# Tuning an antibody Fv against an OB type 2 domain

The target is a transport-associated OB type 2 domain-containing protein from a marine sediment metagenome, possibly a single domain of a longer chain. Its binding site spans strands and loops, mixing nonpolar side chains with charged ones.

Target sequence: MIKGKVAGFKGGCALVDSPIGIIACERKVGTPEGRKVTVCIRPESFEVLEGEEGRNLNTFKGKVESLLFVGESYEGEVSVGEARLIVRFNPAAILKESDEVKLYINPKRCHILLR

Starting antibody Fv: VH: QVQLQESGAELVRPGASVKLSCKASGYNFAQYFYNWVKQRPGQGLEWIGNILPLFDLTNYNQKFKDKATLTVDKSSNTAYIQLSSPTSEDSAVYYCTRRGYTLQYWGQGTTLTVSA VL: DIQLTQSPALMSASPGEKVTMTCSASSSIDDVYWYQQKPRSSPKPWIYLTSNLASGVPARFSGSGSGTSYSLTISSMEAEDAATYYCQQYFGAPTTFGGGTKLELK

Co-folded model of the target and the binder:
């Protein structure tokens, strides 16, 4: 859960100003500009991008702070901007603490709740 | 930590267009609004406008719509403000800031002097 | 546009005095941000989201308010607190600043 404020709208998305930067979220009718919101993103909704992919929408560099094996995957804490995110990683991903990671979040997986 | 490095002081003649820069360090340049703020000597702070590099989305204070043009260069993590047809009233310190939800980062300011 | 009016424009305080300055909005907003600025320096973030102190700000500072009325308080004035303080709203476009309160050491 990421606290934020609606800062505008573009391309069918609400632009949420948050501790990790602007998050583009699929717009729901009636989401007013200037309102405090919470953006809910499930740990499995983060995609790890490899290399110099050109995807720009909702792409965030972060640092892996911790990893925990949770049976069939890893859960990690990733620092991005002013926040720490819980991310579920594919067990085939070769990641270590202190690694840089590039995360993508589909705007359809960014759920806005009014606060 | 994020640092905003602004270009050096400028002295221009009236009417000579000028472009000031703000280079951001740190991650995720495209994901933040970069703001420009004007402060005339001995005066308060005026918001000029901002730009979100992700969409090249600009918002301007109505007062500055015909004076300022905001752009970015994502390859160099640099935001720009261009001032058209400067007059002595444009002599000021110009700050760039990165707005966030909780924290804001300020550049050191660029002094612009428009000779009479 | 949401106008912010700061009061007083100028005030003085002796060491140890309690200082309170205000920021009034022309329409309801959800939070203000406060900045401290000393001569020949850029503004420094001081209080964010109405009541949270920025890193390094002394505990004698506090912020409060809601709706159209906000304040910054110094529980006990110190010489280093002499500065100009600005409030800012980030609720509506355009973002706006108050005119500032200059606080002088008496």

Numbering is sequential along each chain. All structures and binding outcomes here are computer predictions, not measurements. Each trial mutates the parent sequence, meaning the best design so far, and is compared with it.

## Trial 1: heavy-chain N28T/Q31N and light-chain D31Y/F91Y

These mutations are predicted to weaken binding. Heavy-chain position 28 lets go of target F60 and K61, and heavy-chain position 31 loses its backbone hydrogen bond with target I22. Light-chain Y31 gives up a salt bridge to target K36 and lies against K3, while light-chain Y91 moves from target G34 to G4 and D17–P19. The whole pose shifts, so blame is hard to assign.

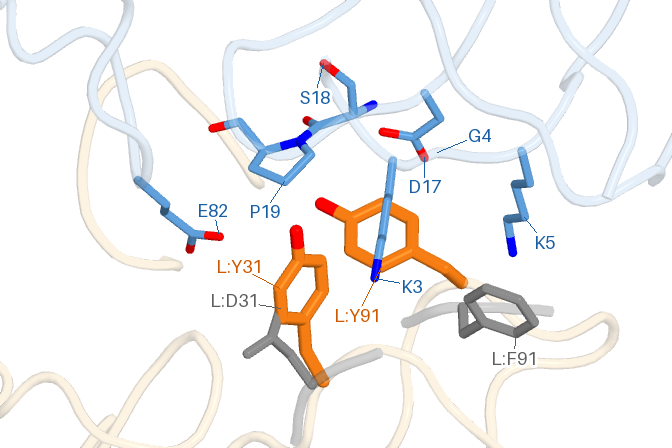
Light-chain F91Y and D31Y near target K3, G4 and D17–P19, with the parent overlaid on the new pose, old side chains gray, new ones orange and target residues blue. These views use one predicted model apiece and draw its polar contacts as dashes; the description keeps to bonds found in a majority of the models.

## Trial 2: heavy-chain Y32S

This variant is predicted to bind less strongly than the parent sequence. In CDR-H1, the tyrosine ring rests on target I20 and G21, whereas serine only grazes I22. Glycine leaves the backbone exposed for a flat ring to cover, and serine is probably too small to do so.

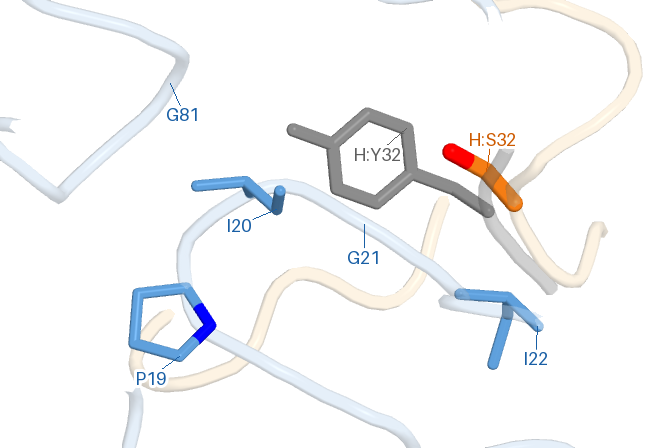
Heavy-chain Y32S beside target P19, I20, G21 and I22.

## Trial 3: heavy-chain Y101S and light-chain D31L/Y90R

These mutations leave the predicted hold far looser, with no reliable pose. In the parent, heavy-chain Y101 lies against target K3–K5, S18 and P19, light-chain Y90 meets target K5 and D17, and light-chain D31 pairs with target K36. Both rings and the negative charge disappear together, so their costs cannot be separated.

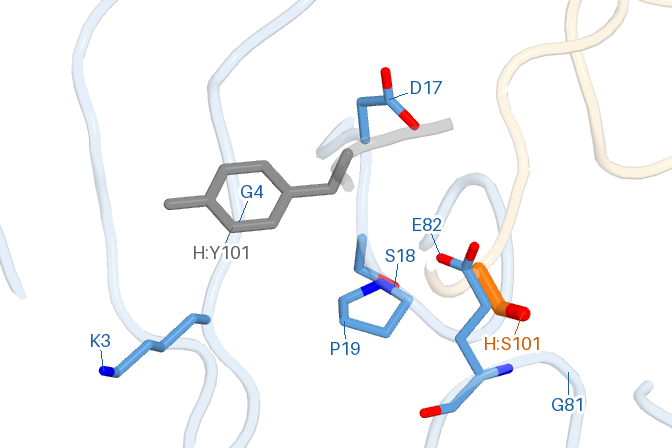
Heavy-chain Y101S, overlaid on the parent's pose, near target K3, G4, S18 and P19.

## Trial 4: heavy-chain Q31F

All told, this variant is predicted to bind much more weakly. The glutamine residue hydrogen-bonds to the backbone of target I22 and N56 and touches F60. Phenylalanine instead leans on target N56 and L57, the pose shifts, and heavy-chain Y27 loses target E100. A bulky ring with no hydrogen-bonding group seems ill suited to this spot.

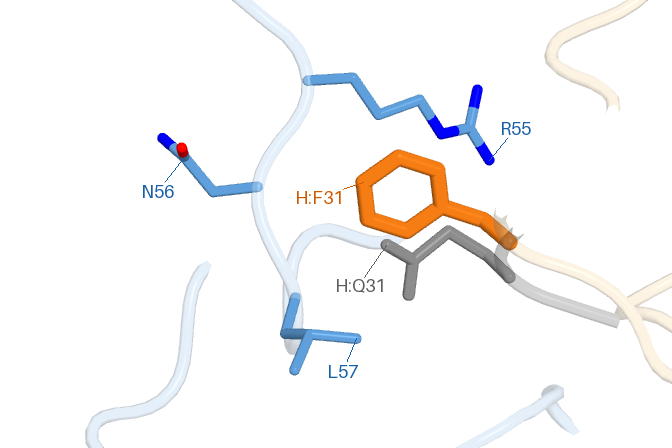
Heavy-chain Q31F near target R55, N56 and L57, with the parent overlaid on the new pose.

## Trial 5: heavy-chain F33W/F55E/G100N/L103K

With these mutations, the complex is expected to form less readily. On the heavy chain, W33 still meets target I22, N100 hydrogen-bonds to the backbone of target P19, and E55 and K103 make salt bridges to target K10 and E82, respectively. However, replacing heavy-chain F55 gives up packing on target L15 and L57. Surface salt bridges compete with water and may not repay that loss.

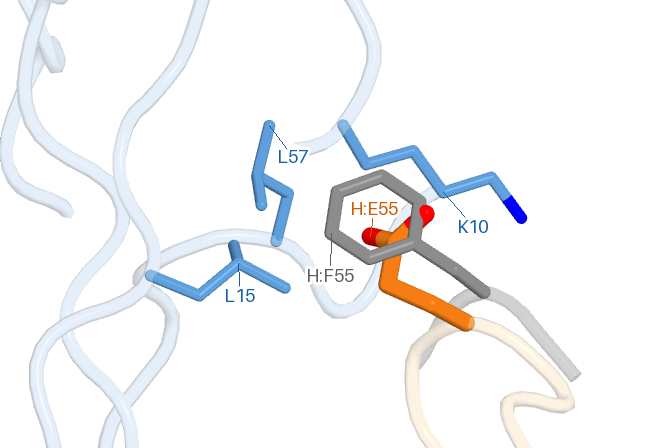
Heavy-chain F55E beside target K10, L15 and L57.

## Trial 6: heavy-chain N28S/Y32W/F33I and light-chain D30G

When these mutations enter the parent sequence, predicted binding weakens. Heavy-chain W32 and I33 preserve the contacts with target I20–I22. Heavy-chain S28 keeps the hydrogen bond to the target K61 backbone but stops packing on F60 and K61, and light-chain G30 scarcely reaches target K36. The shortened side chains are plausible culprits.

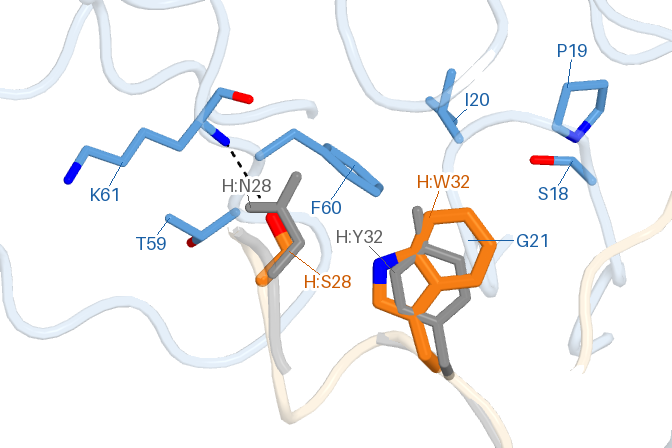
Heavy-chain Y32W and N28S near target I20, G21, F60 and K61.

## Trial 7: heavy-chain Y101K

Y101K greatly weakens predicted binding, leaving no dependable pose. This CDR-H3 tyrosine spreads across target K3–K5, S18 and P19 and hydrogen-bonds to R115. Lysine lacks its broad face and may be repelled by the positive charges there. This single mutation marks the tyrosine as a likely anchor.

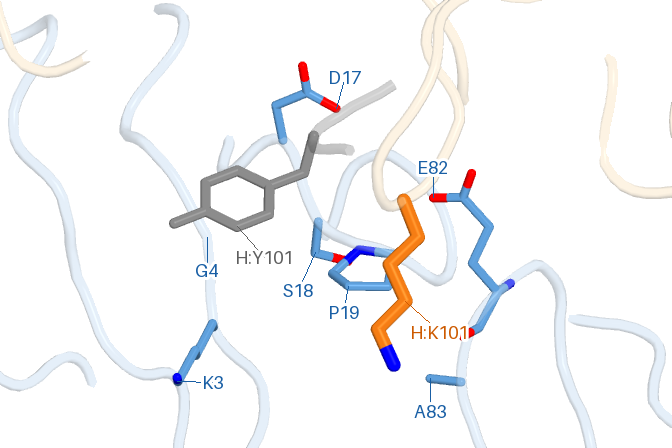
Heavy-chain Y101K, overlaid on the parent's pose, near target K3, G4, S18 and P19.

## Trial 8: heavy-chain F33V/L54M/G100A and light-chain Y90N

This variant is predicted to bind far less strongly than the parent, and its placement is uncertain. In the parent, heavy-chain F33 covers target I22, heavy-chain L54 meets target N56 and L57, and heavy-chain G100 brushes target D17. Light-chain Y90 packs against target K5 and D17. Losing both aromatic rings may matter most, but neither is tested alone.

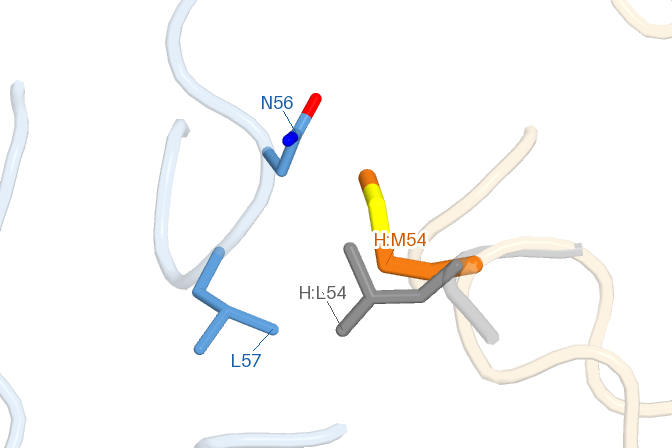
Heavy-chain L54M beside target N56 and L57.

## Trial 9: heavy-chain Y32M/F55S and light-chain D31E

These mutations make the modelled hold much looser, and no trustworthy pose emerges. They remove the heavy-chain rings over target I20/G21 and K10/L15/L57, and lengthen the light-chain acid that pairs with target K36. Since that charge is preserved, lost ring packing is the more plausible explanation.

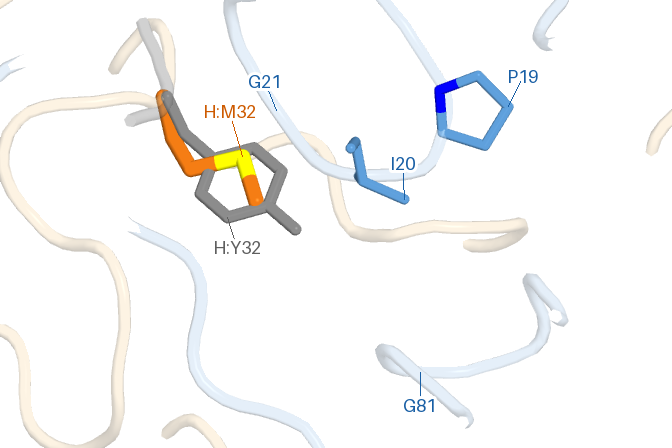
Heavy-chain Y32M near target P19, I20 and G21.

## Trial 10: heavy-chain A30I/Q31N/Y32F

Overall, this variant is predicted to bind more strongly. Heavy-chain I30 reaches target N56, where alanine had no lasting contact. Heavy-chain N31 keeps the contacts with target I22 and F60 but switches its backbone partner from N56 to T59. Heavy-chain F32 still covers target I20 and G21, suggesting that the hydroxyl is dispensable.

The gain belongs to the set, and Q31N also appeared in the unsuccessful first trial. All three mutations are carried forward.

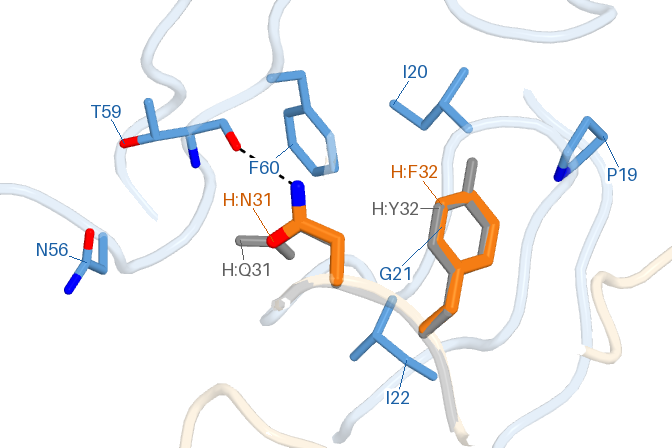
Heavy-chain A30I/Q31N/Y32F, with positions 31 and 32 shown near target I20–I22, N56, T59 and F60.

## Trial 11: heavy-chain L103G

With L103G, the complex is expected to form much less readily. Leucine rests against target E82, and glycine makes no steady contact. The effect spreads: heavy-chain N28, N31 and Y101 lose packing on target K61, F60 and K3, respectively. Glycine may loosen CDR-H3 in this parent, though the local contacts alone do not explain so large a drop.

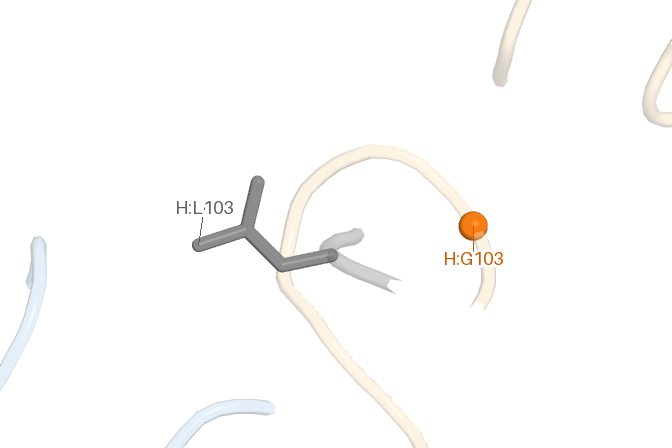
Heavy-chain L103G, with the parent overlaid on the new pose and no target residue close enough to be drawn.

## Trial 12: heavy-chain L52S/L103P/Y105M

Introducing these mutations sharply weakens predicted binding. Heavy-chain S52 retains only a trace of leucine's contact with target I22, and heavy-chain P103 and M105 leave target E82. Heavy-chain Y27 and N28 also lose target E100 and F60. Reduced nonpolar cover on I22 and a proline constraining CDR-H3 could both contribute.

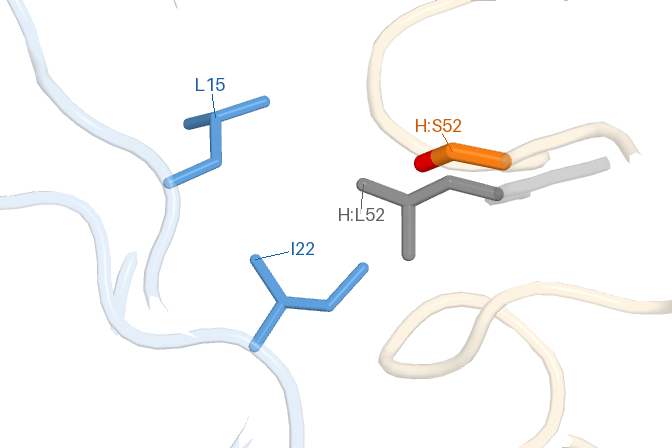
Heavy-chain L52S near target L15 and I22.

## Trial 13: heavy-chain G100S

G100S strengthens predicted binding. Glycine only brushes target D17 and S18, whereas serine hydrogen-bonds to target E82. A small hydroxyl suits a carboxylate partner and may also steady CDR-H3, apparently outweighing the lost contact between heavy-chain F55 and target L57. G100S joins the parent sequence.

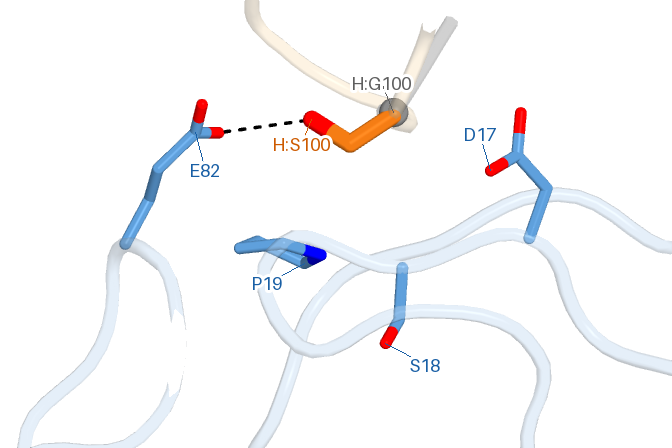
Heavy-chain G100S among target D17, S18, P19 and E82.

## Trial 14: heavy-chain N28T/S100T and light-chain Y90K

This variant is predicted to bind less strongly than the parent. Heavy-chain T100 trades the hydrogen bond to target E82 for packing on P19. Heavy-chain T28 only skims target T59 and K61, and neighboring Y27 loses target K61 and E100. Light-chain K90 keeps the backbone hydrogen bond to target K5, so the visible losses lie on the heavy chain.

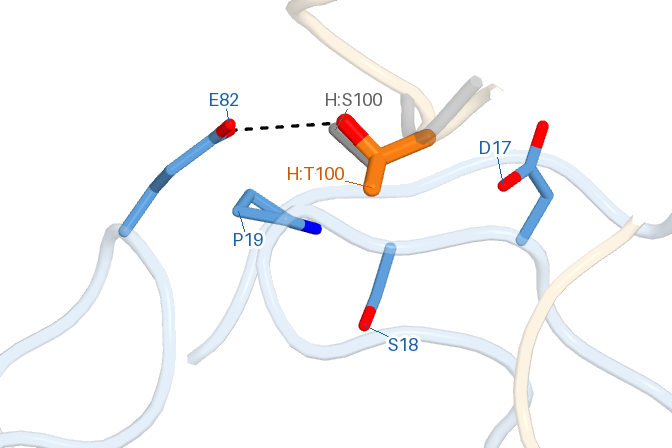
Heavy-chain S100T among target D17, S18, P19 and E82.

## Trial 15: heavy-chain N28T

Alone, N28T leaves the predicted hold looser. Threonine keeps the hydrogen bond to the target K61 backbone but lacks asparagine's packing on F60 and K61. Heavy-chain Y27 again loses target K61 and E100. As with the serine variant, the hydrogen bond seems insufficient without asparagine's shape.

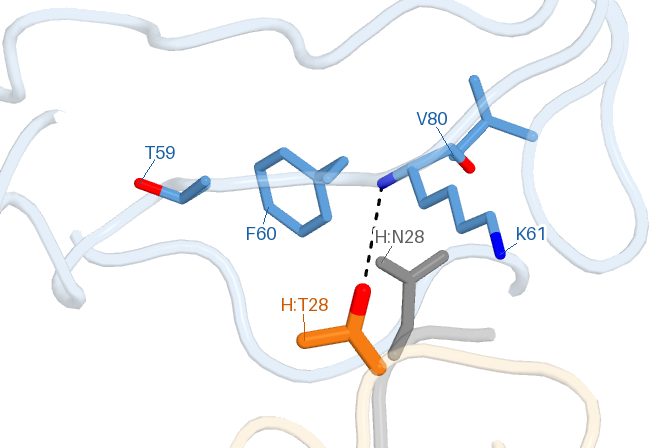
Heavy-chain N28T beside target T59, F60 and K61.

## Trial 16: heavy-chain L103G

All told, this variant is predicted to bind about as strongly as the parent, which is retained. Packing on target E82 fades to a light touch, with no losses elsewhere. The same mutation was very costly in trial 11, and the two parents differ only by heavy-chain G100S. Serine may support the loop enough to make leucine dispensable.

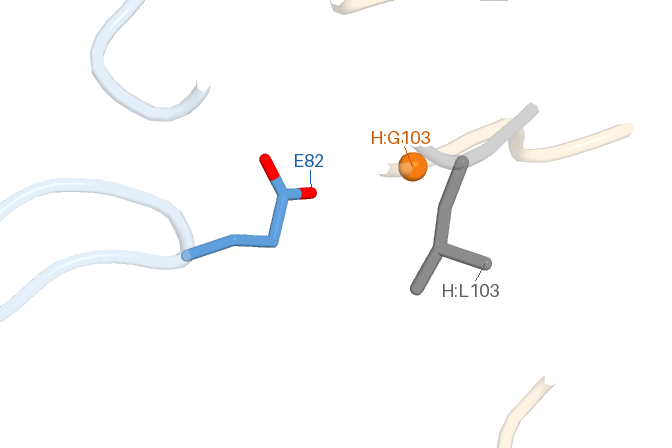
Heavy-chain L103G near target E82.

## Trial 17: heavy-chain T102I

With T102I, the complex is expected to form about as readily as before. Threonine touches target P19 and hydrogen-bonds to E82, while isoleucine packs against both. The added packing may offset the lost bond. The parent keeps its threonine.

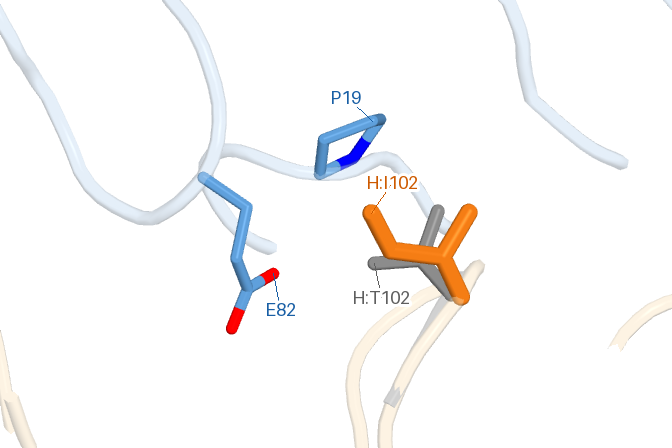
Heavy-chain T102I beside target P19 and E82.

## Trial 18: heavy-chain Y27D/L103V/Y105I and light-chain F91I

When these mutations enter the parent, predicted binding improves. Heavy-chain D27 gains a salt bridge to target K61, although it replaces a hydrogen bond to target E100 with nearby like charges. Heavy-chain V103 and I105 give up contact with target E82.

Light-chain I91 forms a backbone hydrogen bond with target G34, where phenylalanine only grazed K5. Light-chain Y90 regains its side-chain contacts with target K5 and D17, while light-chain D30 loses a salt bridge to K5. No mutation can be credited alone, and all four are kept.

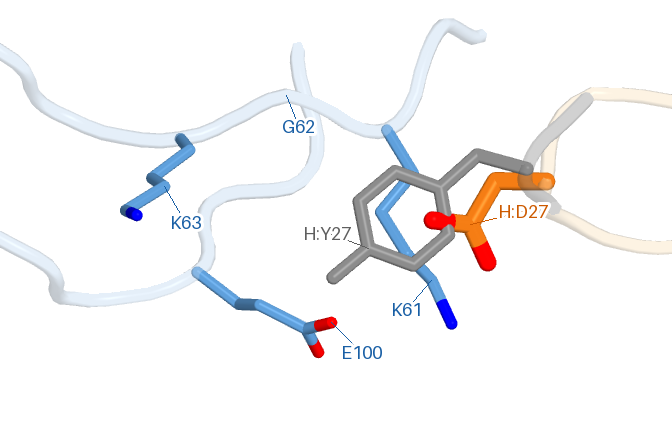
Heavy-chain Y27D near target K61 and E100.

## The final design

This last variant is the best overall, with a confidently modelled interface and predicted binding far stronger than at the start. It carries heavy-chain Y27D/A30I/Q31N/Y32F/G100S/L103V/Y105I and light-chain F91I.

Final sequence: VH: QVQLQESGAELVRPGASVKLSCKASGDNFINFFYNWVKQRPGQGLEWIGNILPLFDLTNYNQKFKDKATLTVDKSSNTAYIQLSSPTSEDSAVYYCTRRSYTVQIWGQGTTLTVSA VL: DIQLTQSPALMSASPGEKVTMTCSASSSIDDVYWYQQKPRSSPKPWIYLTSNLASGVPARFSGSGSGTSYSLTISSMEAEDAATYYCQQYIGAPTTFGGGTKLELK

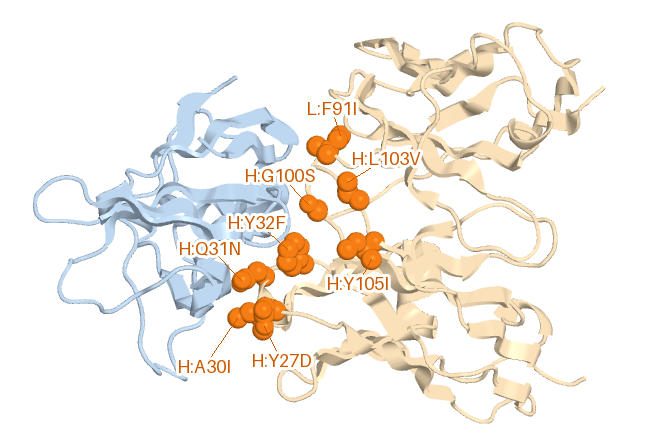
The final complex, with the target pale blue, the binder pale orange and the mutated side chains as orange spheres.

## What this target wants from a binder

The predictions favor aromatic cover on the target's D17–I22 stretch and neighboring strands. Heavy-chain Y101 and a ring at heavy-chain position 32 have the clearest support. Heavy-chain F33 and L52 on target I22, heavy-chain F55 on target K10 and L15, and light-chain Y90 on target K5 and D17 also look worth keeping, though they were changed only in combinations.

Along target T59–K61, the predictions favor asparagines at heavy-chain positions 28 and 31, which combine packing with hydrogen bonds to the backbone. Serine is preferred over glycine at heavy-chain position 100, although its bond to target E82 is absent from the final model. That model pairs heavy-chain D27, heavy-chain R99 and light-chain D31 with target K61, D17 and K36, respectively.

The predictions disfavor lysine at heavy-chain position 101, serine at 32, phenylalanine at 31 and threonine at 28. They also caution against trading broad packing for salt bridges, and against assuming that a mutation behaves alike in every parent sequence.